# Reading a nanobody interface on an Enterococcus RidA protein

The nanobody in this study covered a patch on a RidA family protein from Enterococcus, made up of a short strand near the N-terminus, the end of a helix, and neighboring loops, including one near the C-terminus. All structures and binding outcomes below came from a model, and none was measured.

Target sequence: MKPFSSYRILGDSVHVSGQLPMNSKGEVDNTLSVYEQVIAELRQIEAVATELSVGKNQIIKTNVFITDLEKLSEVNKAYLDFFPEIRPARSAFGVTSLVGNVAVEIDAIIDLKKVKEES

Starting nanobody (VHH, 126 residues): QVQLVESGGGPVEAGGSLRLSCAASGRTFGIAIMAWFRQAPGKEREFLSVLVLVNGRTSIADSVKGRFTMSRDPAKITVYLQMNGLKPEDTAVYYCAARKEGTRPGRLRAEAYADWGQGTQVTVSS

Computed backbone of the complex, before any changes:
Amino acid sequence: MKPFSSYRILGDSVHVSGQLPMNSKGEVDNTLSVYEQVIAELRQIEAVATELSVGKNQIIKTNVFITDLEKLSEVNKAYLDFFPEIRPARSAFGVTSLVGNVAVEIDAIIDLKKVKEES
Amino acid sequence: QVQLVESGGGPVEAGGSLRLSCAASGRTFGIAIMAWFRQAPGKEREFLSVLVLVNGRTSIADSVKGRFTMSRDPAKITVYLQMNGLKPEDTAVYYCAARKEGTRPGRLRAEAYADWGQGTQVTVSS
Repeated sequence: MKPFSSYRILGDSVHVSGQLPMNSKGEVDNTLSVYEQVIAELRQIEAVATELSVGKNQIIKTNVFITDLEKLSEVNKAYLDFFPEIRPARSAFGVTSLVGNVAVEIDAIIDLKKVKEES
Repeated sequence: QVQLVESGGGPVEAGGSLRLSCAASGRTFGIAIMAWFRQAPGKEREFLSVLVLVNGRTSIADSVKGRFTMSRDPAKITVYLQMNGLKPEDTAVYYCAARKEGTRPGRLRAEAYADWGQGTQVTVSS
């Protein structure tokens, strides 16, 4: 039982809990590179968007928590690869440590109001 | 505890139509997603459709796209499954299910749903 929700909805805004990089078995994988951790976490955030029938273009804000700010270039590359046209607003913060000894944690806000046409 | 009650099943001839309803009652606060599944004899539950309550958007499984449509009553927590062009292979028990806000994504998987109705039988004869 988790002591917090994976996401909560306020009006048309979805507030997504901080994501840790998960492997295909749903286990935290702190062996991934910073780039790979970011991609995994963004895919997990996109899964929340899809769950609510919106897409990655509706991810309007993310916060990036990283233990080594010197690796920010890997975060930037992952964002450019994941969001080729429209990118979320973003804050990036250096932190001492993260749960599971991961390098990166990312939370998000998703906007339900601007819905892509799709099933 | 959420109570989900399906209705509208029954016998129907091939090519016919049925409209299923599912009404949610009890502790309905925080329901984010409602879905329809079906289970034919000897088979696992099959995802059919899902509706997101906050924005009204739906998604339909490819196997029934073009024949089945999901909708809701905007005034209450009630969803519908309109089934057209019914075939004998659509014979199954049809289940309504619900997911609360804040659970991990899993709307396509039956095991990700905590709340289920008891089901309504649809029997399509040729």

Numbering runs sequentially along each chain and follows no antibody scheme. The nanobody's CDR3 reached both the target's strand (Tyr7 to Ile9) and its helix (Ala47 to Leu52). CDR1 touched the helix at Glu51, while CDR2 lay against Leu52, Ser53, Leu112 and Val115. Each candidate carried two changes to the nanobody and was compared with the baseline, the best design up to that point.

## CDR3 across the strand and helix

The first candidate, G102Q/R104E, underperformed the starting design in silico by a wide margin. In CDR3, Arg104 had sat near the target's like-charged Lys2, and glutamate turned that into a salt bridge, adding a backbone hydrogen bond to the target's Ser6. Gly102 had paired its backbone with the target's Ser6 and Tyr7. Glutamine kept the Ser6 bond and leaned on Ser5, but lost the bond to Tyr7. Better charge matching was not enough here, possibly because the loop needed glycine's conformational freedom.

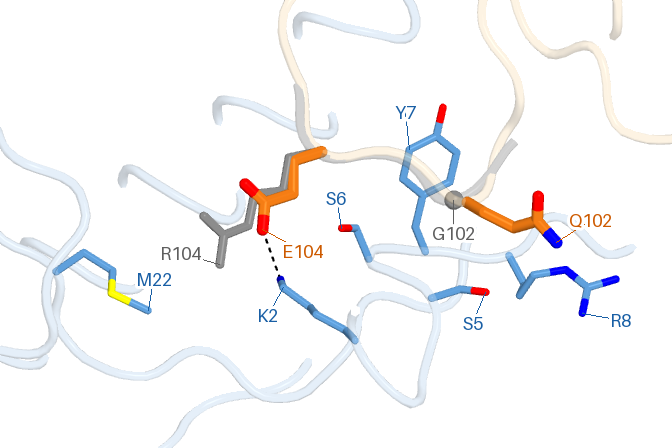
G102Q/R104E near target Lys2 and Ser5 to Arg8, with old side chains in gray, new ones in orange and target residues in blue. Dashes in these pictures mark polar contacts in a single prediction; a bond that most other predictions lack is treated as absent in the text.

R99K/L108G, also in CDR3, was predicted to strengthen binding. Lys99 formed a salt bridge with the target's Glu51, just as arginine had, and position 108 made no lasting contact as either leucine or glycine. The contacts therefore did not explain the gain, and neither change could be credited alone. This candidate became the baseline.

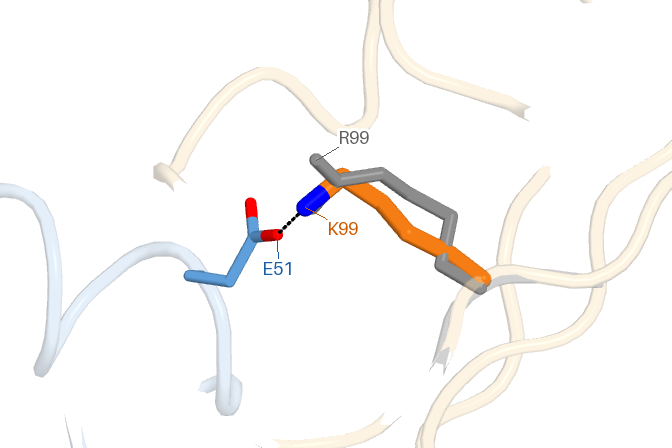
R99K beside the target's Glu51.

With E101M/R107N, predicted affinity was far lower. The model could not place this nanobody reliably, so only the old contacts offered clues. Glu101 had rested along the target's Tyr7, Arg8 and Ile9, forming a salt bridge with Arg8 and a hydrogen bond to the Ile9 backbone. Arg107 had lain against the target's Glu51 and hydrogen-bonded to Ser53 and the backbone of Thr50 and Glu51. Methionine has no charge and asparagine lacks arginine's reach, so CDR3 may have lost its hold on strand and helix together.

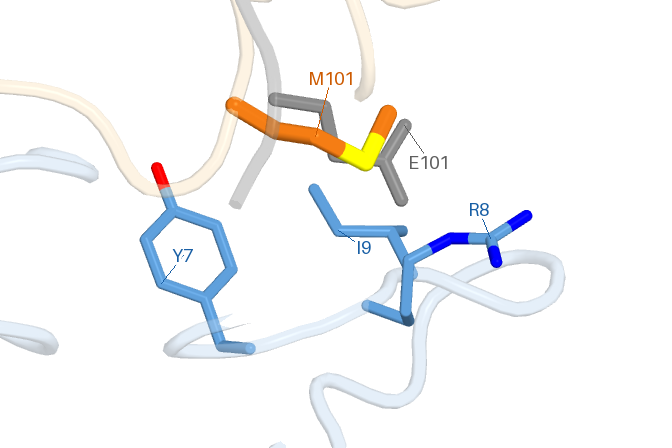
E101M with the target's Tyr7, Arg8 and Ile9.

## The loops around Glu51 and Leu52

V52Y/K100M was much less likely to bind, by the model. Val52 in CDR2 had made a compact hydrophobic contact with the target's Leu52, whereas tyrosine spread over Glu51, Leu52 and Ser53. Position 100 in CDR3 only grazed the target's Tyr7, before and after.

The neighbors shifted too. The nanobody's Ile33 lost touch with Glu51, its Arg107 lost the hydrogen bond to the Glu51 backbone, and its Asn55 traded the backbone of Leu52 for Ser53. This suggested that the bulky ring had crowded a snug site, although K100M could not be ruled out.

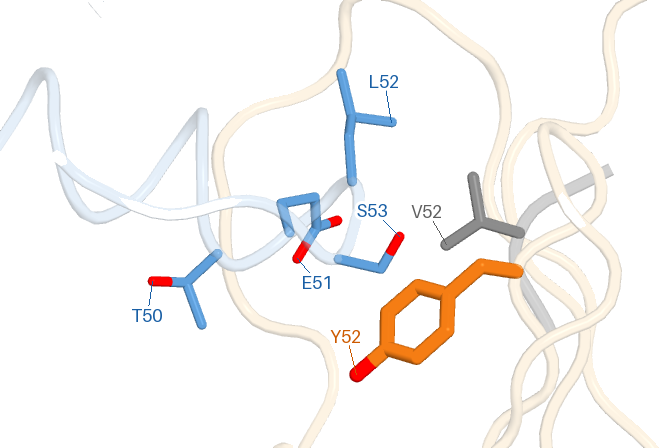
V52Y next to target residues Thr50 to Ser53.

The candidate I33L/R104P outperformed the baseline in silico. Leu33 in CDR1 rested against the target's Glu51, as isoleucine had. In this baseline Arg104 had only brushed the target's Lys2, Ser6 and Glu51, and proline brushed just the latter two. Proline may have stiffened CDR3 in a useful shape while removing a positive charge near Lys2, or leucine may have fitted better, but the contacts could not settle it. Both changes joined R99K/L108G in the new baseline.

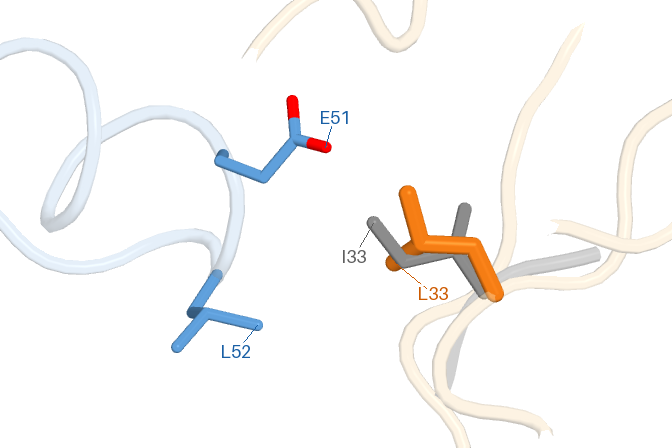
I33L alongside the target's Glu51 and Leu52.

## The strand from Ser5 to Ile9

V54R/E101Y was predicted to weaken binding sharply. Val54 in CDR2 had nestled against the target's hydrophobic Ile9 and Leu112, and arginine gave up both for a hydrogen bond to the backbone of Gly11. Tyr101 still touched the target's Ile9, but without glutamate's salt bridge to Arg8, its bond to the Ile9 backbone or its contact with Tyr7. Each change replaced a well-matched side chain, so either could have been costly.

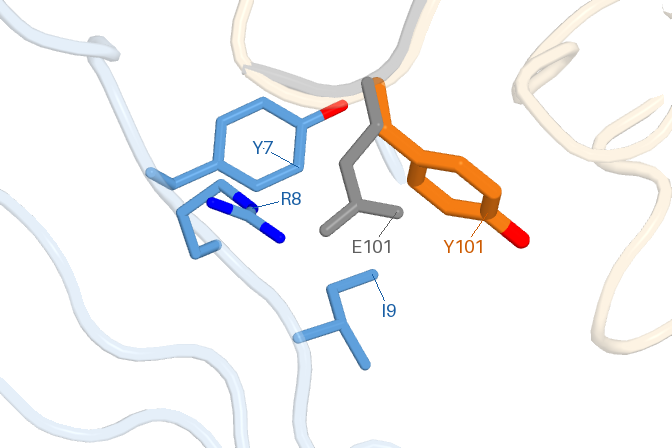
E101Y against the target strand at Tyr7, Arg8 and Ile9.

Predicted affinity was also much lower for A32S/G102P. In CDR1, Ala32 had hardly reached the target's Tyr7, while serine sat against it and made a hydrogen bond. Pro102 kept glycine's backbone pairing with the target's Ser6, gained further hydrogen bonding there and touched Ser5. The added contacts gave no account of the drop. One possibility was strain in the loop, since proline allows far fewer backbone angles than glycine.

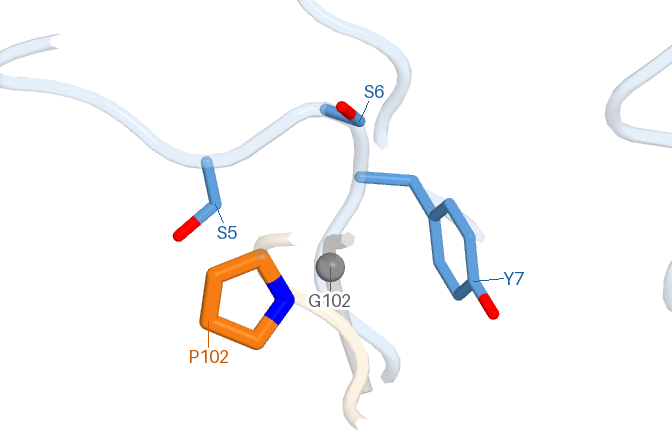
G102P beside target residues Ser5, Ser6 and Tyr7.

## The end of the helix

P105V/R107G underperformed heavily in silico. Val105 covered the same target residues as proline had (Ala47, Val48 and Glu51), and the nanobody's Gly102 gained a backbone hydrogen bond to Ser6. Gly107, however, kept only the bond from its own backbone to Glu51. The last turn of a helix exposes carbonyl oxygens that suit a long hydrogen-bond donor like arginine, so losing that side chain was a plausible cause. Giving up proline's rigidity may also have mattered.

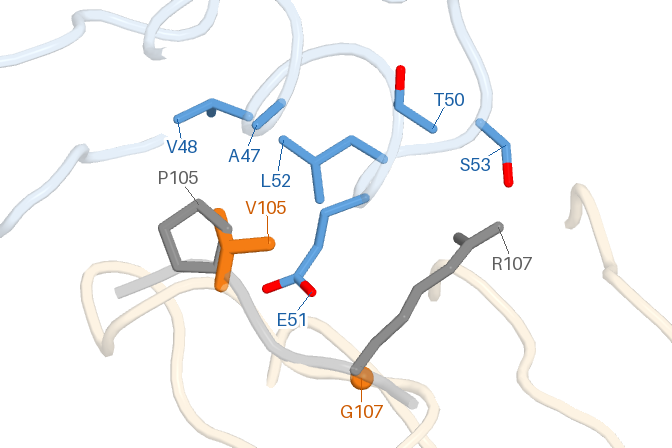
P105V/R107G at the target's Ala47, Val48 and Thr50 to Ser53.

By the model, L33H/G106A made binding far less likely. His33 still lay against the target's Glu51, and Ala106 in CDR3 retained glycine's backbone hydrogen bond to it. The differences appeared elsewhere: the nanobody's Lys99 pressed against Glu51, its Val54 left Ile9 and Leu112, and its Asn55 lost the bond to the Leu52 backbone. A polar ring or an extra methyl group near Glu51 may have shifted the nanobody enough to loosen CDR2.

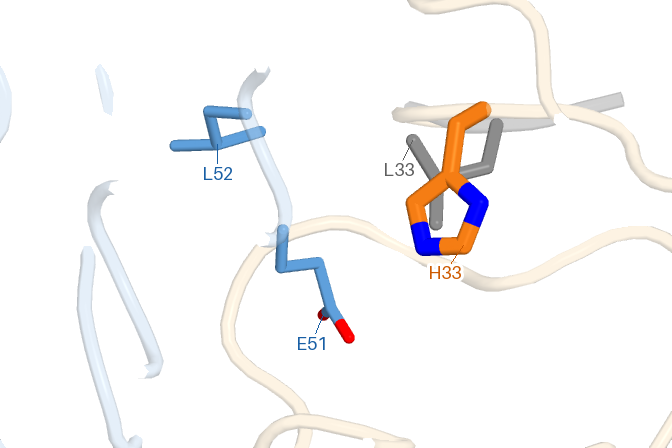
L33H near the target's Glu51 and Leu52.

K99R/G108L, which restored two starting residues, had lower predicted affinity than the baseline. Again the salt bridge from position 99 to the target's Glu51 persisted, and position 108 had no stable contact. The reversal showed that the model still preferred Lys99 and Gly108 as a pair with Leu33 and Pro104 present, though the contacts did not reveal why.

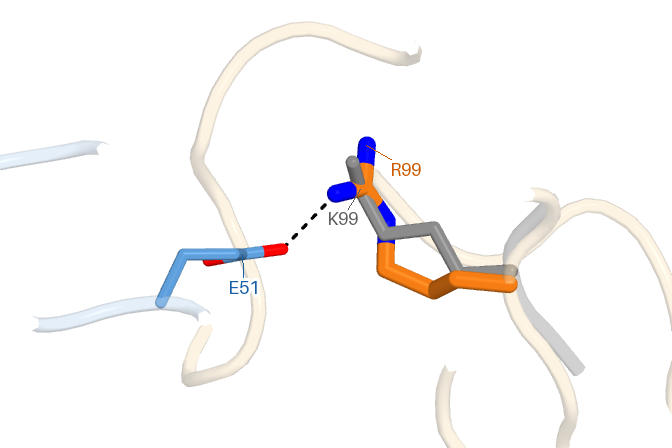
K99R with the target's Glu51.

V54I/R107T was predicted to weaken binding. Ile54 preserved valine's contacts with the target's Ile9 and Leu112. Thr107 kept the backbone hydrogen bond to the target's Glu51 and offered that residue a side-chain bond, but no longer reached Thr50 or Ser53. This loss was milder than those involving asparagine or glycine at 107. Threonine may have partly stood in for arginine, but the partner changes differed, so the comparison was loose.

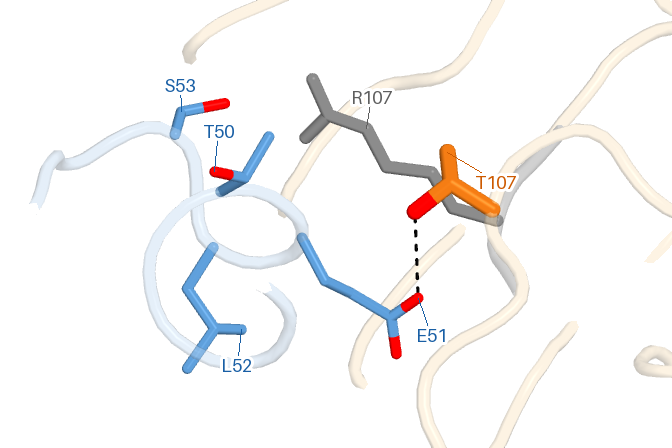
R107T facing target residues Thr50 to Ser53.

## The CDR3 turn and the CDR2 edge

For E101L/G102V, predicted affinity fell steeply, and the model found no dependable binding arrangement. Leucine could not reproduce Glu101's salt bridge with the target's Arg8 or its hydrogen bond to the Ile9 backbone. Next door, branched valine may have restricted the turn that let Gly102 pair with the target's Ser6.

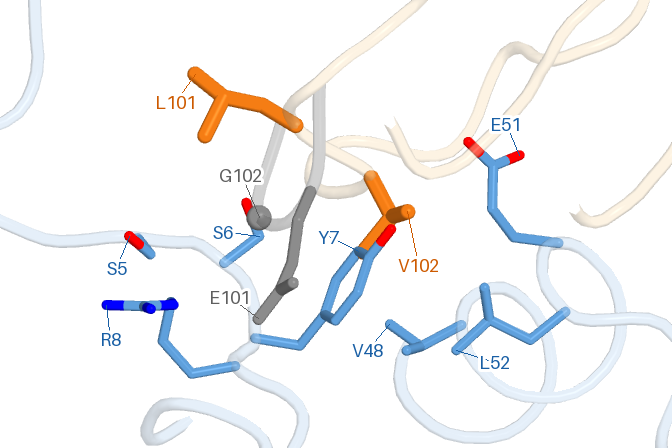
E101L/G102V overlaid on the baseline pose, near target Ser5 to Arg8, Val48, Glu51 and Leu52.

R57Y/G106K fell far behind the baseline in silico. Arg57 in CDR2 had rested on the target's Ser53, and tyrosine touched Lys114 as well. Lys106 kept the backbone hydrogen bond to the target's Glu51, and the nanobody's Gly102 gained one to Ser6. No lost contact explained the result. As with alanine, a side chain at 106 may have been hard to accommodate.

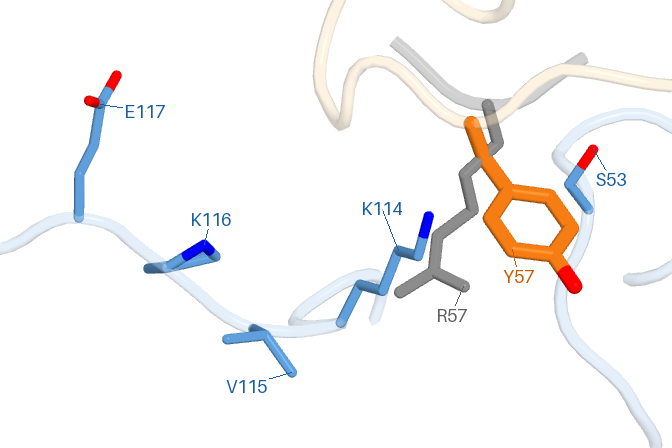
R57Y near the target's Ser53 and Lys114 to Glu117.

The model rated L33M/G102V much less likely to bind and gave it no trustworthy placement. Leu33 had contacted the target's Glu51, and Gly102 had bonded to the Ser6 backbone. Methionine is a fairly mild substitute for leucine, and both candidates with Val102 lacked a reliable pose, so suspicion fell on the valine, without proof.

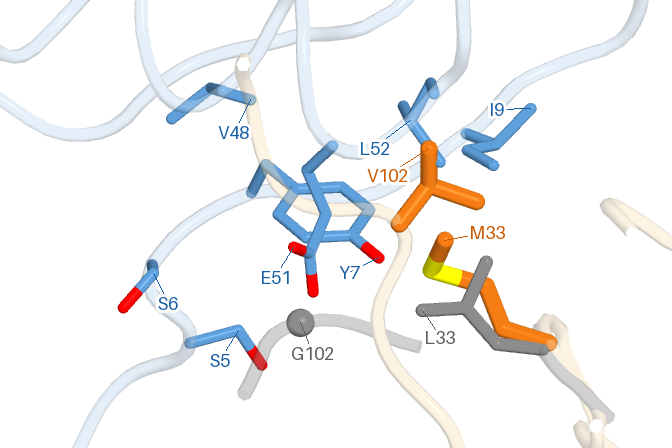
L33M/G102V superimposed on the baseline pose, with target Ser5 to Tyr7, Ile9, Val48, Glu51 and Leu52.

R57Y/G102K was predicted to weaken binding greatly. Tyr57 kept arginine's contact with the target's Ser53, and also touched Val115 and hydrogen-bonded to its backbone. Lys102 held the backbone pairing with the target's Ser6, added hydrogen bonding there and touched Ser5. The contacts again failed to explain the loss. It fitted a preference for glycine at 102, but Tyr57 had also appeared only in poorly rated candidates.

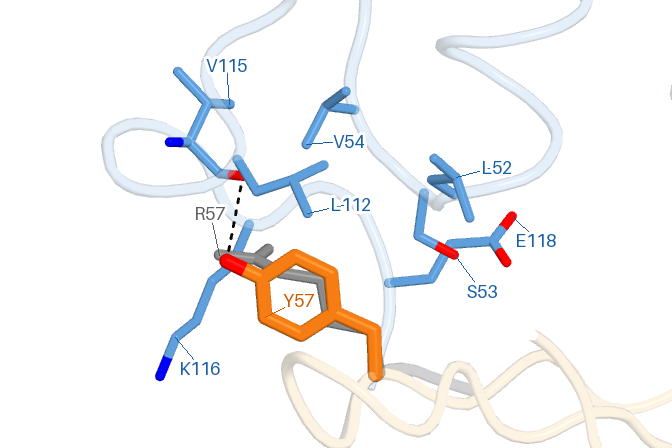
R57Y among target residues including Ser53, Leu112, Val115 and Lys116.

## The whole interface

The best design carried I33L/R99K/R104P/L108G. It far outperformed the starting nanobody in silico, and the model was confident of its interface.

Final sequence: QVQLVESGGGPVEAGGSLRLSCAASGRTFGIALMAWFRQAPGKEREFLSVLVLVNGRTSIADSVKGRFTMSRDPAKITVYLQMNGLKPEDTAVYYCAAKKEGTPPGRGRAEAYADWGQGTQVTVSS

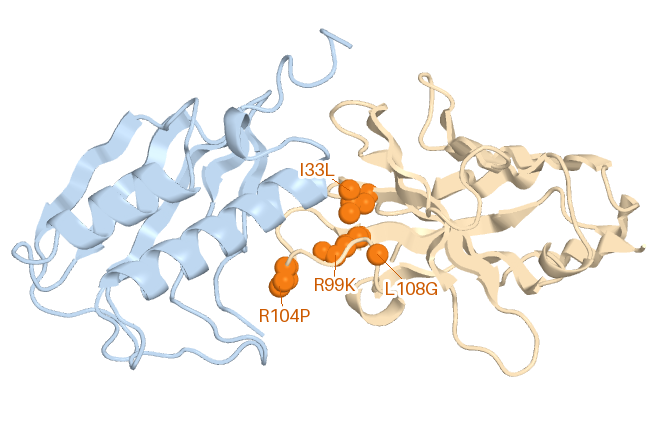
The final complex, with the target in pale blue, the nanobody in pale orange and side chains that differ from the start as orange spheres.

Since changes always came in pairs, preferences at single positions remained inferences. On the target's strand, the predictions favored an acidic Glu101 facing Arg8 and the Ile9 backbone, followed by Gly102 pairing with Ser6. Around the target's Glu51, they favored Lys99 for the salt bridge, aliphatic Leu33 and Pro105 for close contact, a small Gly106, and the long Arg107 bonding to the helix end. Pro104 and Gly108 belonged to the preferred combination despite making little or no contact.

In CDR2, the predictions favored small hydrophobic side chains, with Val52 against the target's Leu52 and Val54 against Ile9 and Leu112, supported by Asn55 bonding to the Leu52 backbone and Arg57 resting on Ser53. They argued against neutralizing position 101, shortening 107, adding side chains at 102 or 106, and putting bulky aromatics at 52 or 57 or a charge at 54. Keeping these matches intact was a better guide to predicted binding than adding new contacts.